# Editing a minibinder against a LytR/AlgR family response regulator

The target was a LytR/AlgR family response regulator transcription factor from Cytophagales.

Target sequence: MKLKCLIVDDEPNAVLLLESYIKRLPYLSLQKSCYNGIEVLDFLKNNAVDLILLDINMPMLNGMDLSSTISDQVGIIFTTAYSEYAVESYERNAIDYLLKPITFVRFQKALSLLNTEKPQINQTTSESVDWLYIKSGTEFIRIEFDDILFVKGEREYISIHTISKKHLIYKRMKEIENQLPSNFCRVHQSFIVNLTKIDKVIQNNITIGKAHIPISQSYKAAFLKRIEKYLL

Starting minibinder sequence: SNEEILGLLLAEIEDAGEDNDLEEVEDYIEIILKIIKNSKEKEKDKKYVIEALQEILQDDEIEEDVKEILRNFMEELRQ

The predicted pose of the binder on its target:
């Protein structure tokens, strides 16, 4: 049975993005896209839903205030343009808190939390670990995230470039991107970089050690925003 | 600025194109067209999208059927 969901956001482009994501997931059924609190309250008078994607930053009626009027049995995922709201929102019983613009990978991750018995306020992911395991022949090798410089896509394989060596793995970029922590950023269809390892950025090129990594147009705006807070 | 959301949608188009999912590619194109129609900086947003599509057309993992859809989309934006 499909989960019935609402989108609540006063920004039409945010609604369009989330509508496209919901369409990709067969276990979700979008019941309505609401652009203000009045539409939400009117819809809920006669309709039950399982999940609400709720913008905190709506004019006239704050999403946090709206959430207090909604049944505890309805799951809420907050969306926000500001990181300080995400901290404040942890005090509510929400499933997750998503910073705009929302990637499909992050959206899927938030939905994976729907199977919990209660919202986990301080957990945007499961228990945090600093490593992952890869299979190399008959061995399992532990790779520390701090040792990873960047990941390169090569058709059916990815190469994980660490401080000491390169690991070739039968995985797709989408799969590894989902497992990497937030200090990793996709900058090209074939590259994910560790933001903490960048030596310099010149125009559309990232330098990490001896590697020169291109930034593609599709990823450029998001990348520049990610590094903006570190500029003097 | 629309560049962050347009970039996300263009990345999704490339991923869908690598999977040869023509319906999903066309769905994302429709969304981009709606964003541009409502944009306060239409010519800037069109240029951003066209430049990204030119890069996506160089992706060897995308089949010609998808590339033709993307070329038609670029021509529509240039009008």
């Amino acid at each position: 049975m499909k989960l019935k969901c609402l989108i609540v956001d006063d920004e039409p482009n945010a609604v369009l993005l989330l509508e496209s994501y919901i369409k990709r997931l067969p276990y979700l059924s979008l019941q309505k896209s609401c652009y203000n609190g009045i539409e939400v309250l009117d819809f809920l008078k006669n309709n039950a839903v399982d999940l609400i994607l709720l913008d905190i930053n709506m004019p006239m009626l704050n999403g946090m205030d709206l959430s207090s009027t909604i049944s505890d049995q309805v799951g809420i995922i907050f969306t926000t343009a500001y990181s300080e709201y995400a901290v404040e929102s942890y005090e509510r019983n929400a499933i997750d808190y998503l910073l705009k613009p929302i990637t499909f990978v992050r959206f899927q991750k938030a939905l994976s939390l729907l199977n919990t018995e209660k919202p986990q306020i301080n957990q945007t992911t499961s228990e945090s670990v600093d490593w992952l395991y890869i299979k190399s022949g008959t061995e399992f090798i532990r790779i520390e995230f701090d040792d990873i410089l960047f990941v390169k896509g090569e058709r059916e394989y990815i190469s994980i470039h660490t401080i000491s060596k390169k690991h070739l793995i039968y995985k797709r970029m989408k799969e590894i991107e989902n497992q990497l922590p937030s200090n990793f950023c996709r900058v090209h269809q074939s590259f994910i970089v560790n933001l903490t390892k960048i030596d310099k950025v010149i125009q559309n090129n990232i330098t990490i050690g001896k590697a020169h990594i291109p930034i593609s147009q599709s990823y450029k705006a998001a990348f520049l925003k990610r590094i903006e807070k570190y500029l003097l | 600025s629309n560049e962050e959301i347009l970039g996300l949608l263009l990345a999704e188009i490339e991923d869908a194109g690598e999977d040869n999912d023509l319906e999903e590619v066309e769905d994302y194109i429709e969304i981009i067209l709606k964003i541009i129609k409502n944009s306060k900086e239409k010519e800037k947003d069109k240029k951003y999208v066209i430049e990204a599509l030119q890069e996506i057309l160089q992706d060897d993992e995308i089949e010609e059927d998808v590339k033709e859809i993307l070329r038609n989309f670029m021509e529509e934006l240039r009008q």

All structures and binding effects described here came from computation, and none was measured.

## Binder helices 1 and 2

The first design, L10D/E14D/I31L, ranked plainly lower than the starting sequence. In helix 1, binder Asp10 only grazed target Ser218, as Leu10 had, and Asp14 kept the contact that Glu14 had made with target Gln189. In helix 2, Ile31 had rested against target Ser20, whereas Leu31 leaned on Leu16. Binder Leu8, Glu12 and Tyr48 picked up contacts, but Leu9 came away from target Leu17, Lys34 from Leu16 and Glu4 from Lys225. Because the edits came together, none could be blamed individually. The starting design remained the parent sequence, the one on which further edits were made.

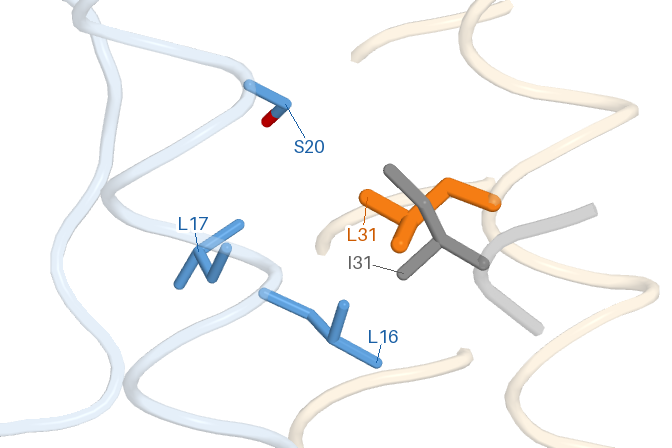
The I31L edit is shown near target Leu16, Leu17 and Ser20, with the old side chain in gray, the new one in orange and target residues in blue. Only one of the repeated predictions is pictured each time, with dashes for its possible hydrogen bonds; some don't hold up in repeat predictions, and the text doesn't count them.

G7Q was strongly disfavored by the calculation. Binder Gly7, in helix 1, had lain just within reach of target Ser218, and with glutamine there the complex could not be modelled reliably. A glycine with few contacts can still matter, because having no side chain lets a helix approach its partner closely. Glutamine may have needed room that this site lacked.

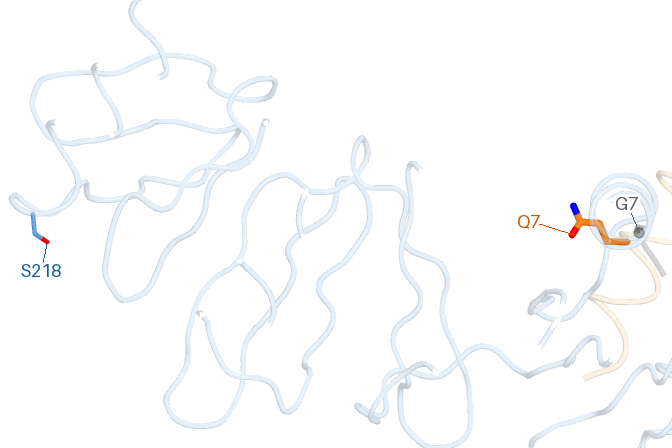
The G7Q edit is shown with target Ser218.

With D19E, the ranking stayed about level. Binder Asp19, in helix 1, had formed a salt bridge with target Arg172, while Glu19, with the same charge on a longer side chain, found no lasting partner. That bridge therefore seemed dispensable, and the parent sequence kept aspartate.

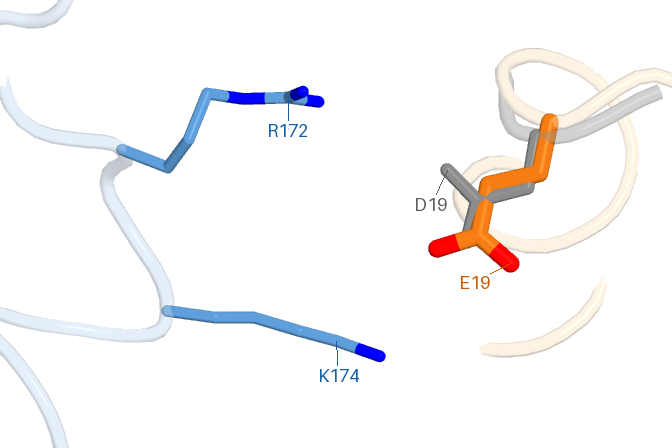
The D19E edit is shown near target Arg172 and Lys174.

K34R also left predicted binding essentially unchanged and was not kept. Lysine and arginine at this helix 2 position both lay against target Leu16. Each has a hydrocarbon stretch beneath its charged tip, which probably served equally well against a leucine.

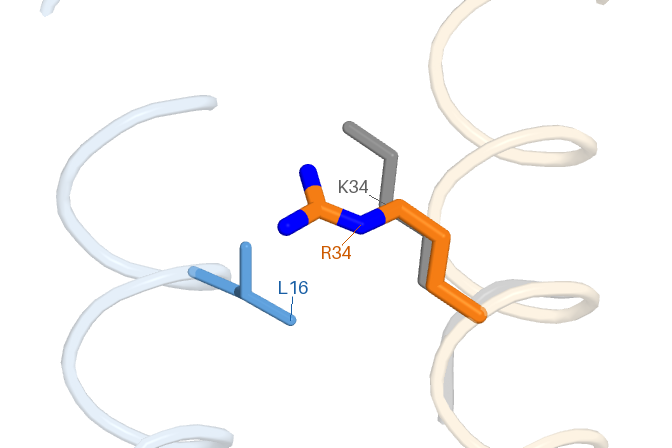
The K34R edit is shown beside target Leu16.

The G7N design was expected to be a much weaker binder than the parent sequence. Asparagine is shorter than glutamine, yet it too left the binder without a dependable placement on the target. Together, these results suggested that the helix 1 surface near target Ser218 had too little space for either amide. Gly7 stayed.

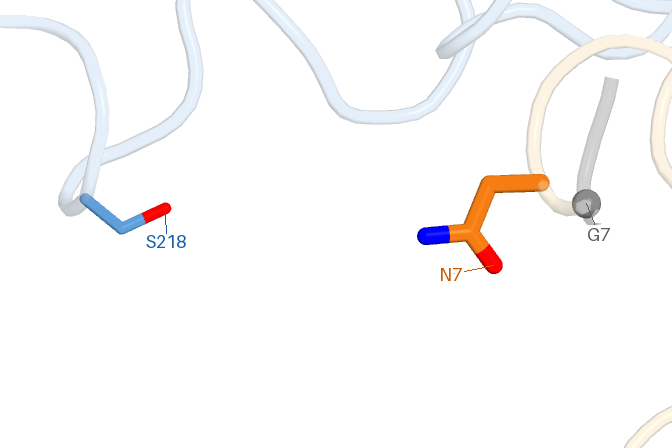
The G7N edit is shown with target Ser218.

## Around target Gln217 and Tyr219

E51Q made no appreciable difference to the ranking. Binder Glu51, in helix 3, had both touched and hydrogen-bonded to target Gln217, and Gln51 did the same. An amide can hydrogen-bond to glutamine as a carboxylate can, so the negative charge appeared unnecessary. The edit was not adopted.

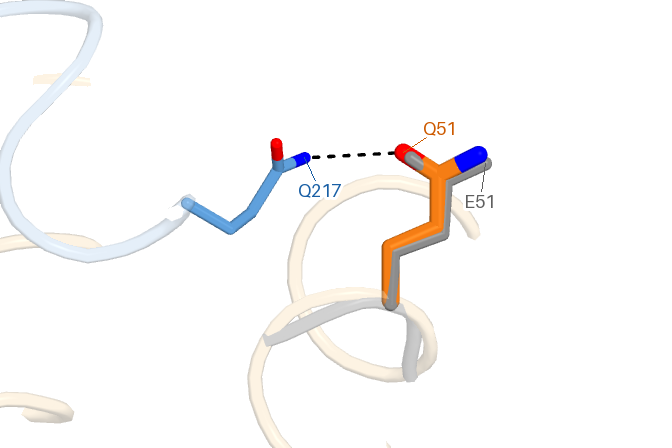
The E51Q edit is shown beside target Gln217.

A11P was far inferior by the score. Binder Ala11 had sat against target Tyr219, and the proline variant yielded no trustworthy model of the complex. Proline lacks the backbone NH needed for helical hydrogen bonding, so placing it well inside helix 1 may have bent a segment that carried much of the interface. Its ring may also have crowded the tyrosine.

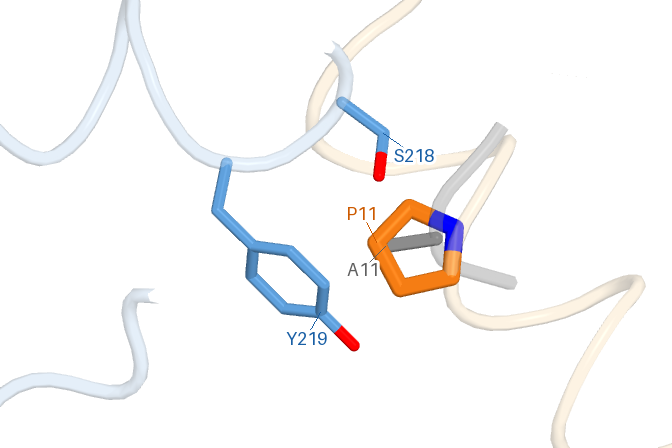
The A11P edit is shown near target Ser218 and Tyr219.

Y48G was predicted to diminish binding clearly. Binder Tyr48, in helix 3, had lain against target Gln217 and hydrogen-bonded to its backbone, whereas glycine made no persistent contact. Binder Glu51 and Ala52 lost their hold on Gln217 as well. The tyrosine thus appeared to seat this part of the helix, although glycine's flexibility could also have loosened it. The parent sequence was still the starting design.

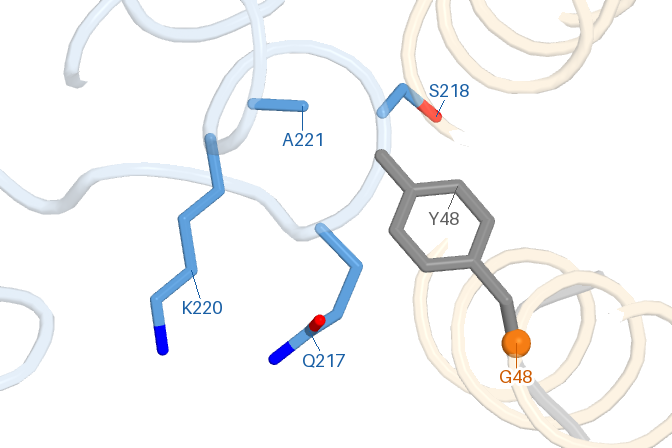
The Y48G edit is shown with target Gln217, Ser218, Lys220 and Ala221.

## Binder helix 2 and the edges of the interface

I31T was predicted to boost binding by a large margin. Binder Ile31 had touched target Ser20, while the smaller Thr31 met both Ser20 and Leu16. One helical turn away, binder Asp27 also settled against target Lys23. Threonine keeps the branching of isoleucine but has less bulk and carries a hydroxyl, which may have suited a surface shared by a leucine and a polar serine. No hydrogen bond from Thr31 to the target was seen, so a closer fit was the more plausible explanation. This design became the parent sequence.

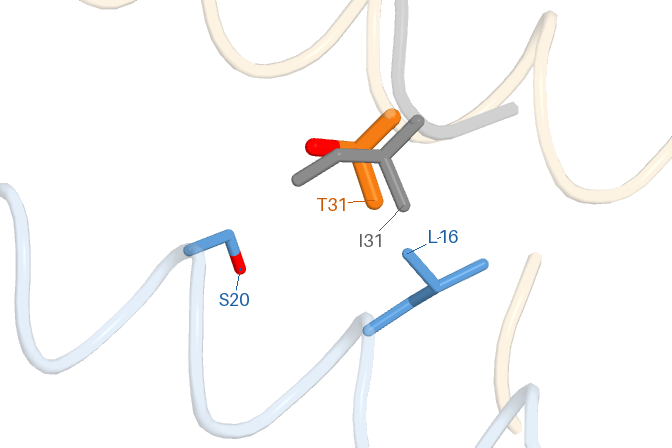
The I31T edit is shown beside target Leu16 and Ser20.

On that background, D65G was neither favored nor disfavored by the calculation. Position 65 lay in binder helix 4, where neither aspartate nor glycine engaged the target consistently. The neutral result fitted a site outside the interface, and Asp65 was retained.

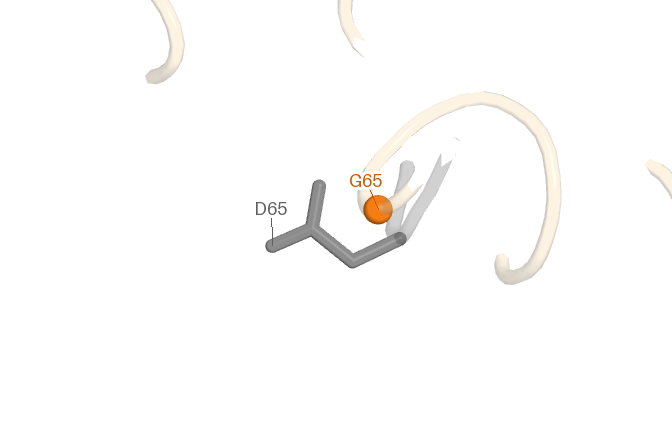
The D65G edit is shown, with no target residue close enough to be drawn.

The charge reversal E51K ranked about the same as the parent sequence. Binder Lys51 still touched target Gln217 but lacked the hydrogen bond of Glu51, while binder Glu61 gained a hydrogen bond to the backbone of target Arg155. Either the changes offset each other or the bond at position 51 mattered little. The edit was set aside.

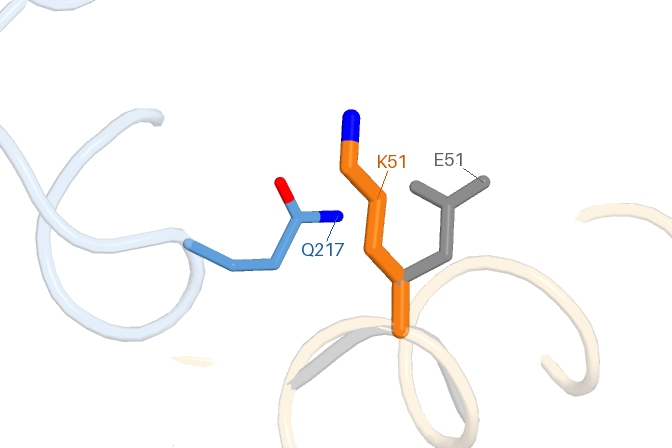
The E51K edit is shown beside target Gln217.

Another reversal, E61R, was likewise neutral by the score. In the parent sequence, the binder's loop residue Glu61 had lain against target Arg155 and formed a salt bridge with it. Arg61 hydrogen-bonded to target Ser190 instead, as might be expected if it was avoiding a like charge. Elsewhere, binder Glu14 gained a hydrogen bond to target Ser218, binder Asp15 switched its salt bridge from target Lys174 to Arg186, and binder Glu4 lost its bridge to target Lys225. These exchanges apparently balanced out, and Glu61 stayed.

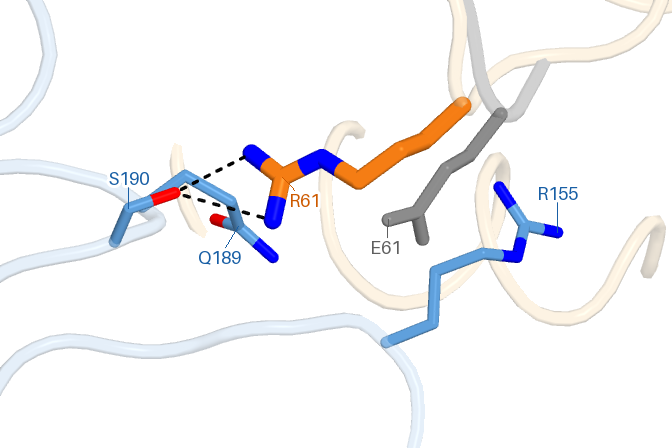
The E61R edit is shown with target Arg155, Gln189 and Ser190.

## Binder residues facing target Gln189 and Arg24

The calculation plainly disfavored E14M. Binder Met14 rested on target Gln189 as Glu14 had, but neighbouring helix 1 contacts disappeared: Asp15 lost its salt bridge to target Lys174, and Glu18 no longer touched Gln189. A hydrophobic side chain may have been a poor match for this polar, positively charged region, even though it preserved the direct contact. The edit was dropped.

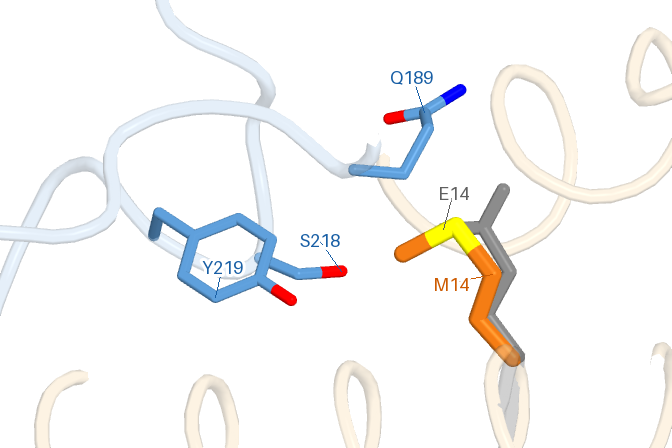
The E14M edit is shown near target Gln189, Ser218 and Tyr219.

E24V gave a design expected to be a clearly stronger binder. In helix 2, binder Glu24 had lain against target Arg24 and formed a salt bridge with it, and Val24 kept only the packing. Contacts of binder Glu18 with target Gln189 and binder Glu61 with target Arg155 also lapsed, so the contacts alone did not explain the gain. One possibility was that valine covered the hydrocarbon part of the arginine without the cost of stripping water from a carboxylate. The parent sequence now carried E24V/I31T.

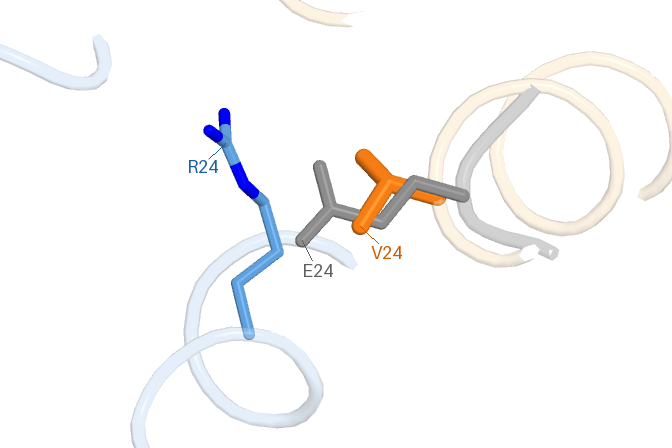
The E24V edit is shown beside target Arg24.

## Binder helices 3 and 4, the loop between them and helix 1

Tested on this parent sequence, E51K again left the ranking roughly unchanged. Binder Lys51 stayed against target Gln217 without the hydrogen bond and came close to the like charge of target Lys220, while binder Glu61 regained contact with target Arg155. Position 51 appeared tolerant of negative, neutral and positive side chains alike, and glutamate was kept.

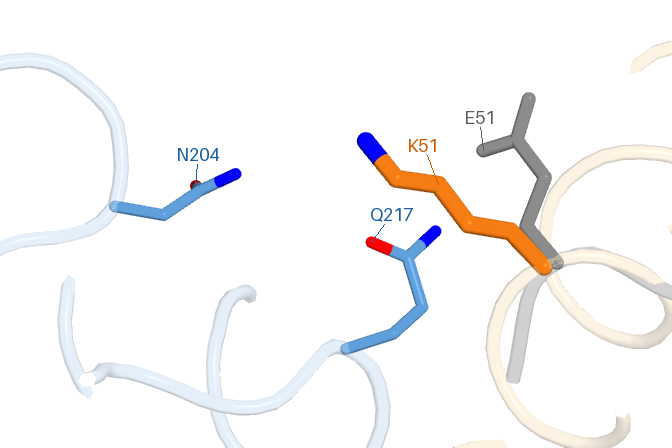
The E51K edit is shown near target Asn204 and Gln217.

Repeating D65G in the presence of Val24 had no notable effect on predicted binding. This helix 4 position again made no sustained contact with the target as either residue, and the edit was not carried forward.

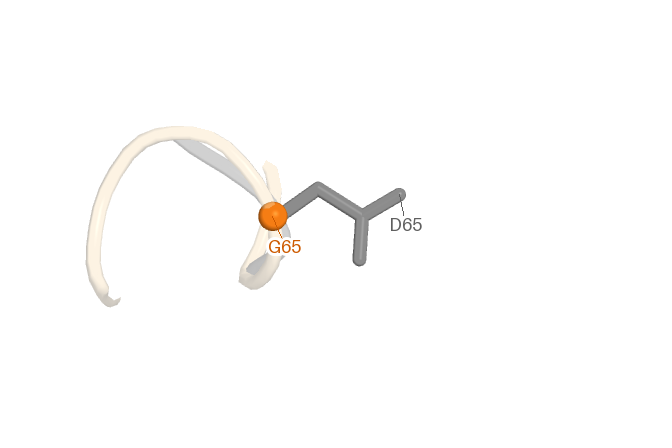
The D65G edit is shown in the Val24 background, with no target residue near enough to appear.

The L8P/V49L/E61Y design was plainly superior by the score and replaced the parent sequence. In helix 1, binder Leu8 had packed against target Pro101 and Thr103, whereas Pro8 only brushed Leu17, Tyr21, Pro101, Ile102 and Ser218. Binder position 49, in helix 3, had no regular target contact as valine or leucine. In the loop, binder Glu61 had only skimmed target Arg155, but Tyr61 lay against both Glu154 and Arg155, offering the broad aromatic face that often suits arginine. Binder Glu18 returned to target Gln189, and binder Glu4 lost its contacts with target Ala221 and Lys225.

The tyrosine was a plausible contributor, but no design isolated any of these edits. Proline was accommodated in this combination, unlike at position 11, perhaps because it lay nearer the start of the helix. That did not show that it helped.

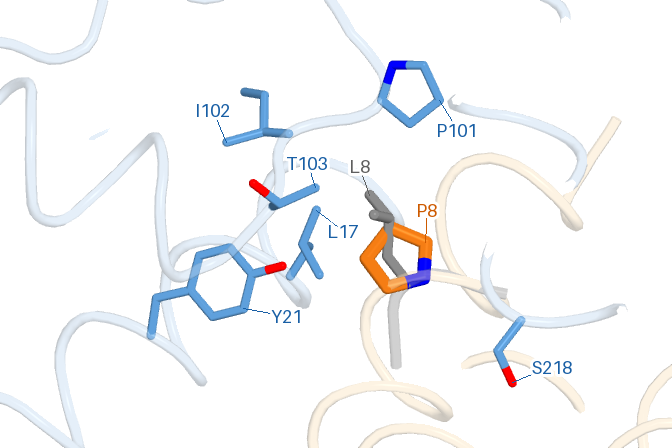
The L8P edit is shown among target Leu17, Tyr21, Pro101, Ile102, Thr103 and Ser218.

## The interface as a whole

The best design carried L8P/E24V/I31T/V49L/E61Y. It ranked far higher than the starting sequence, and its interface was predicted with confidence.

Final minibinder sequence: SNEEILGPLLAEIEDAGEDNDLEVVEDYIETILKIIKNSKEKEKDKKYLIEALQEILQDDYIEEDVKEILRNFMEELRQ

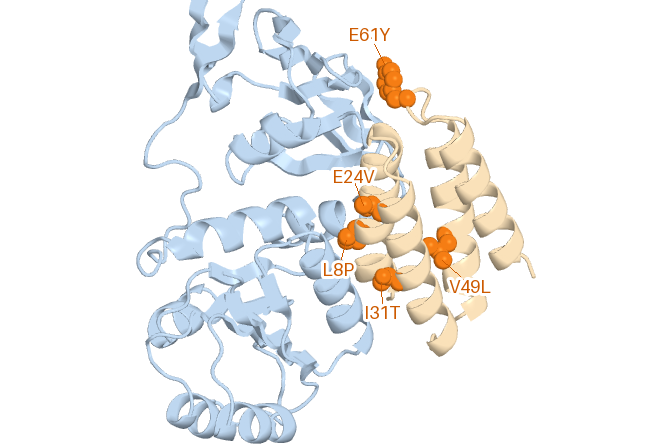
The final complex is shown with the target in pale blue, the binder in pale orange and the side chains that differ from the start as orange spheres.

Against the target helix bearing Leu16, Ser20 and Arg24, the predictions favored compact side chains on binder helix 2: threonine at 31, the largest predicted gain, and valine at 24. Lysine and arginine served equally at 34. Binder Ile5 and Leu9 against target Leu17, Tyr28 and Glu12 against target Arg24, and Asp27 against target Lys23 also held this face in the model, though these positions were never edited.

Near target Ser218 and Tyr219, the predictions favored keeping binder Gly7 and Ala11, and avoiding amides at 7 and proline at 11. Beside target Gln217, they favored retaining the bulky, hydrogen-bonding Tyr48, while the charge at binder position 51 mattered little.

Toward target Gln189, Arg172 and Lys174, the model placed an acidic stretch of binder helix 1, comprising Glu14, Asp15, Glu18 and Asp19, and methionine at 14 was disfavored. Binder Tyr61 against target Glu154 and Arg155 was supported only together with Pro8 and Leu49. Overall, the predictions favored side chains sized to their sites, while individual salt bridges, such as those from binder positions 19, 24 and 61, could be given up without a computed penalty.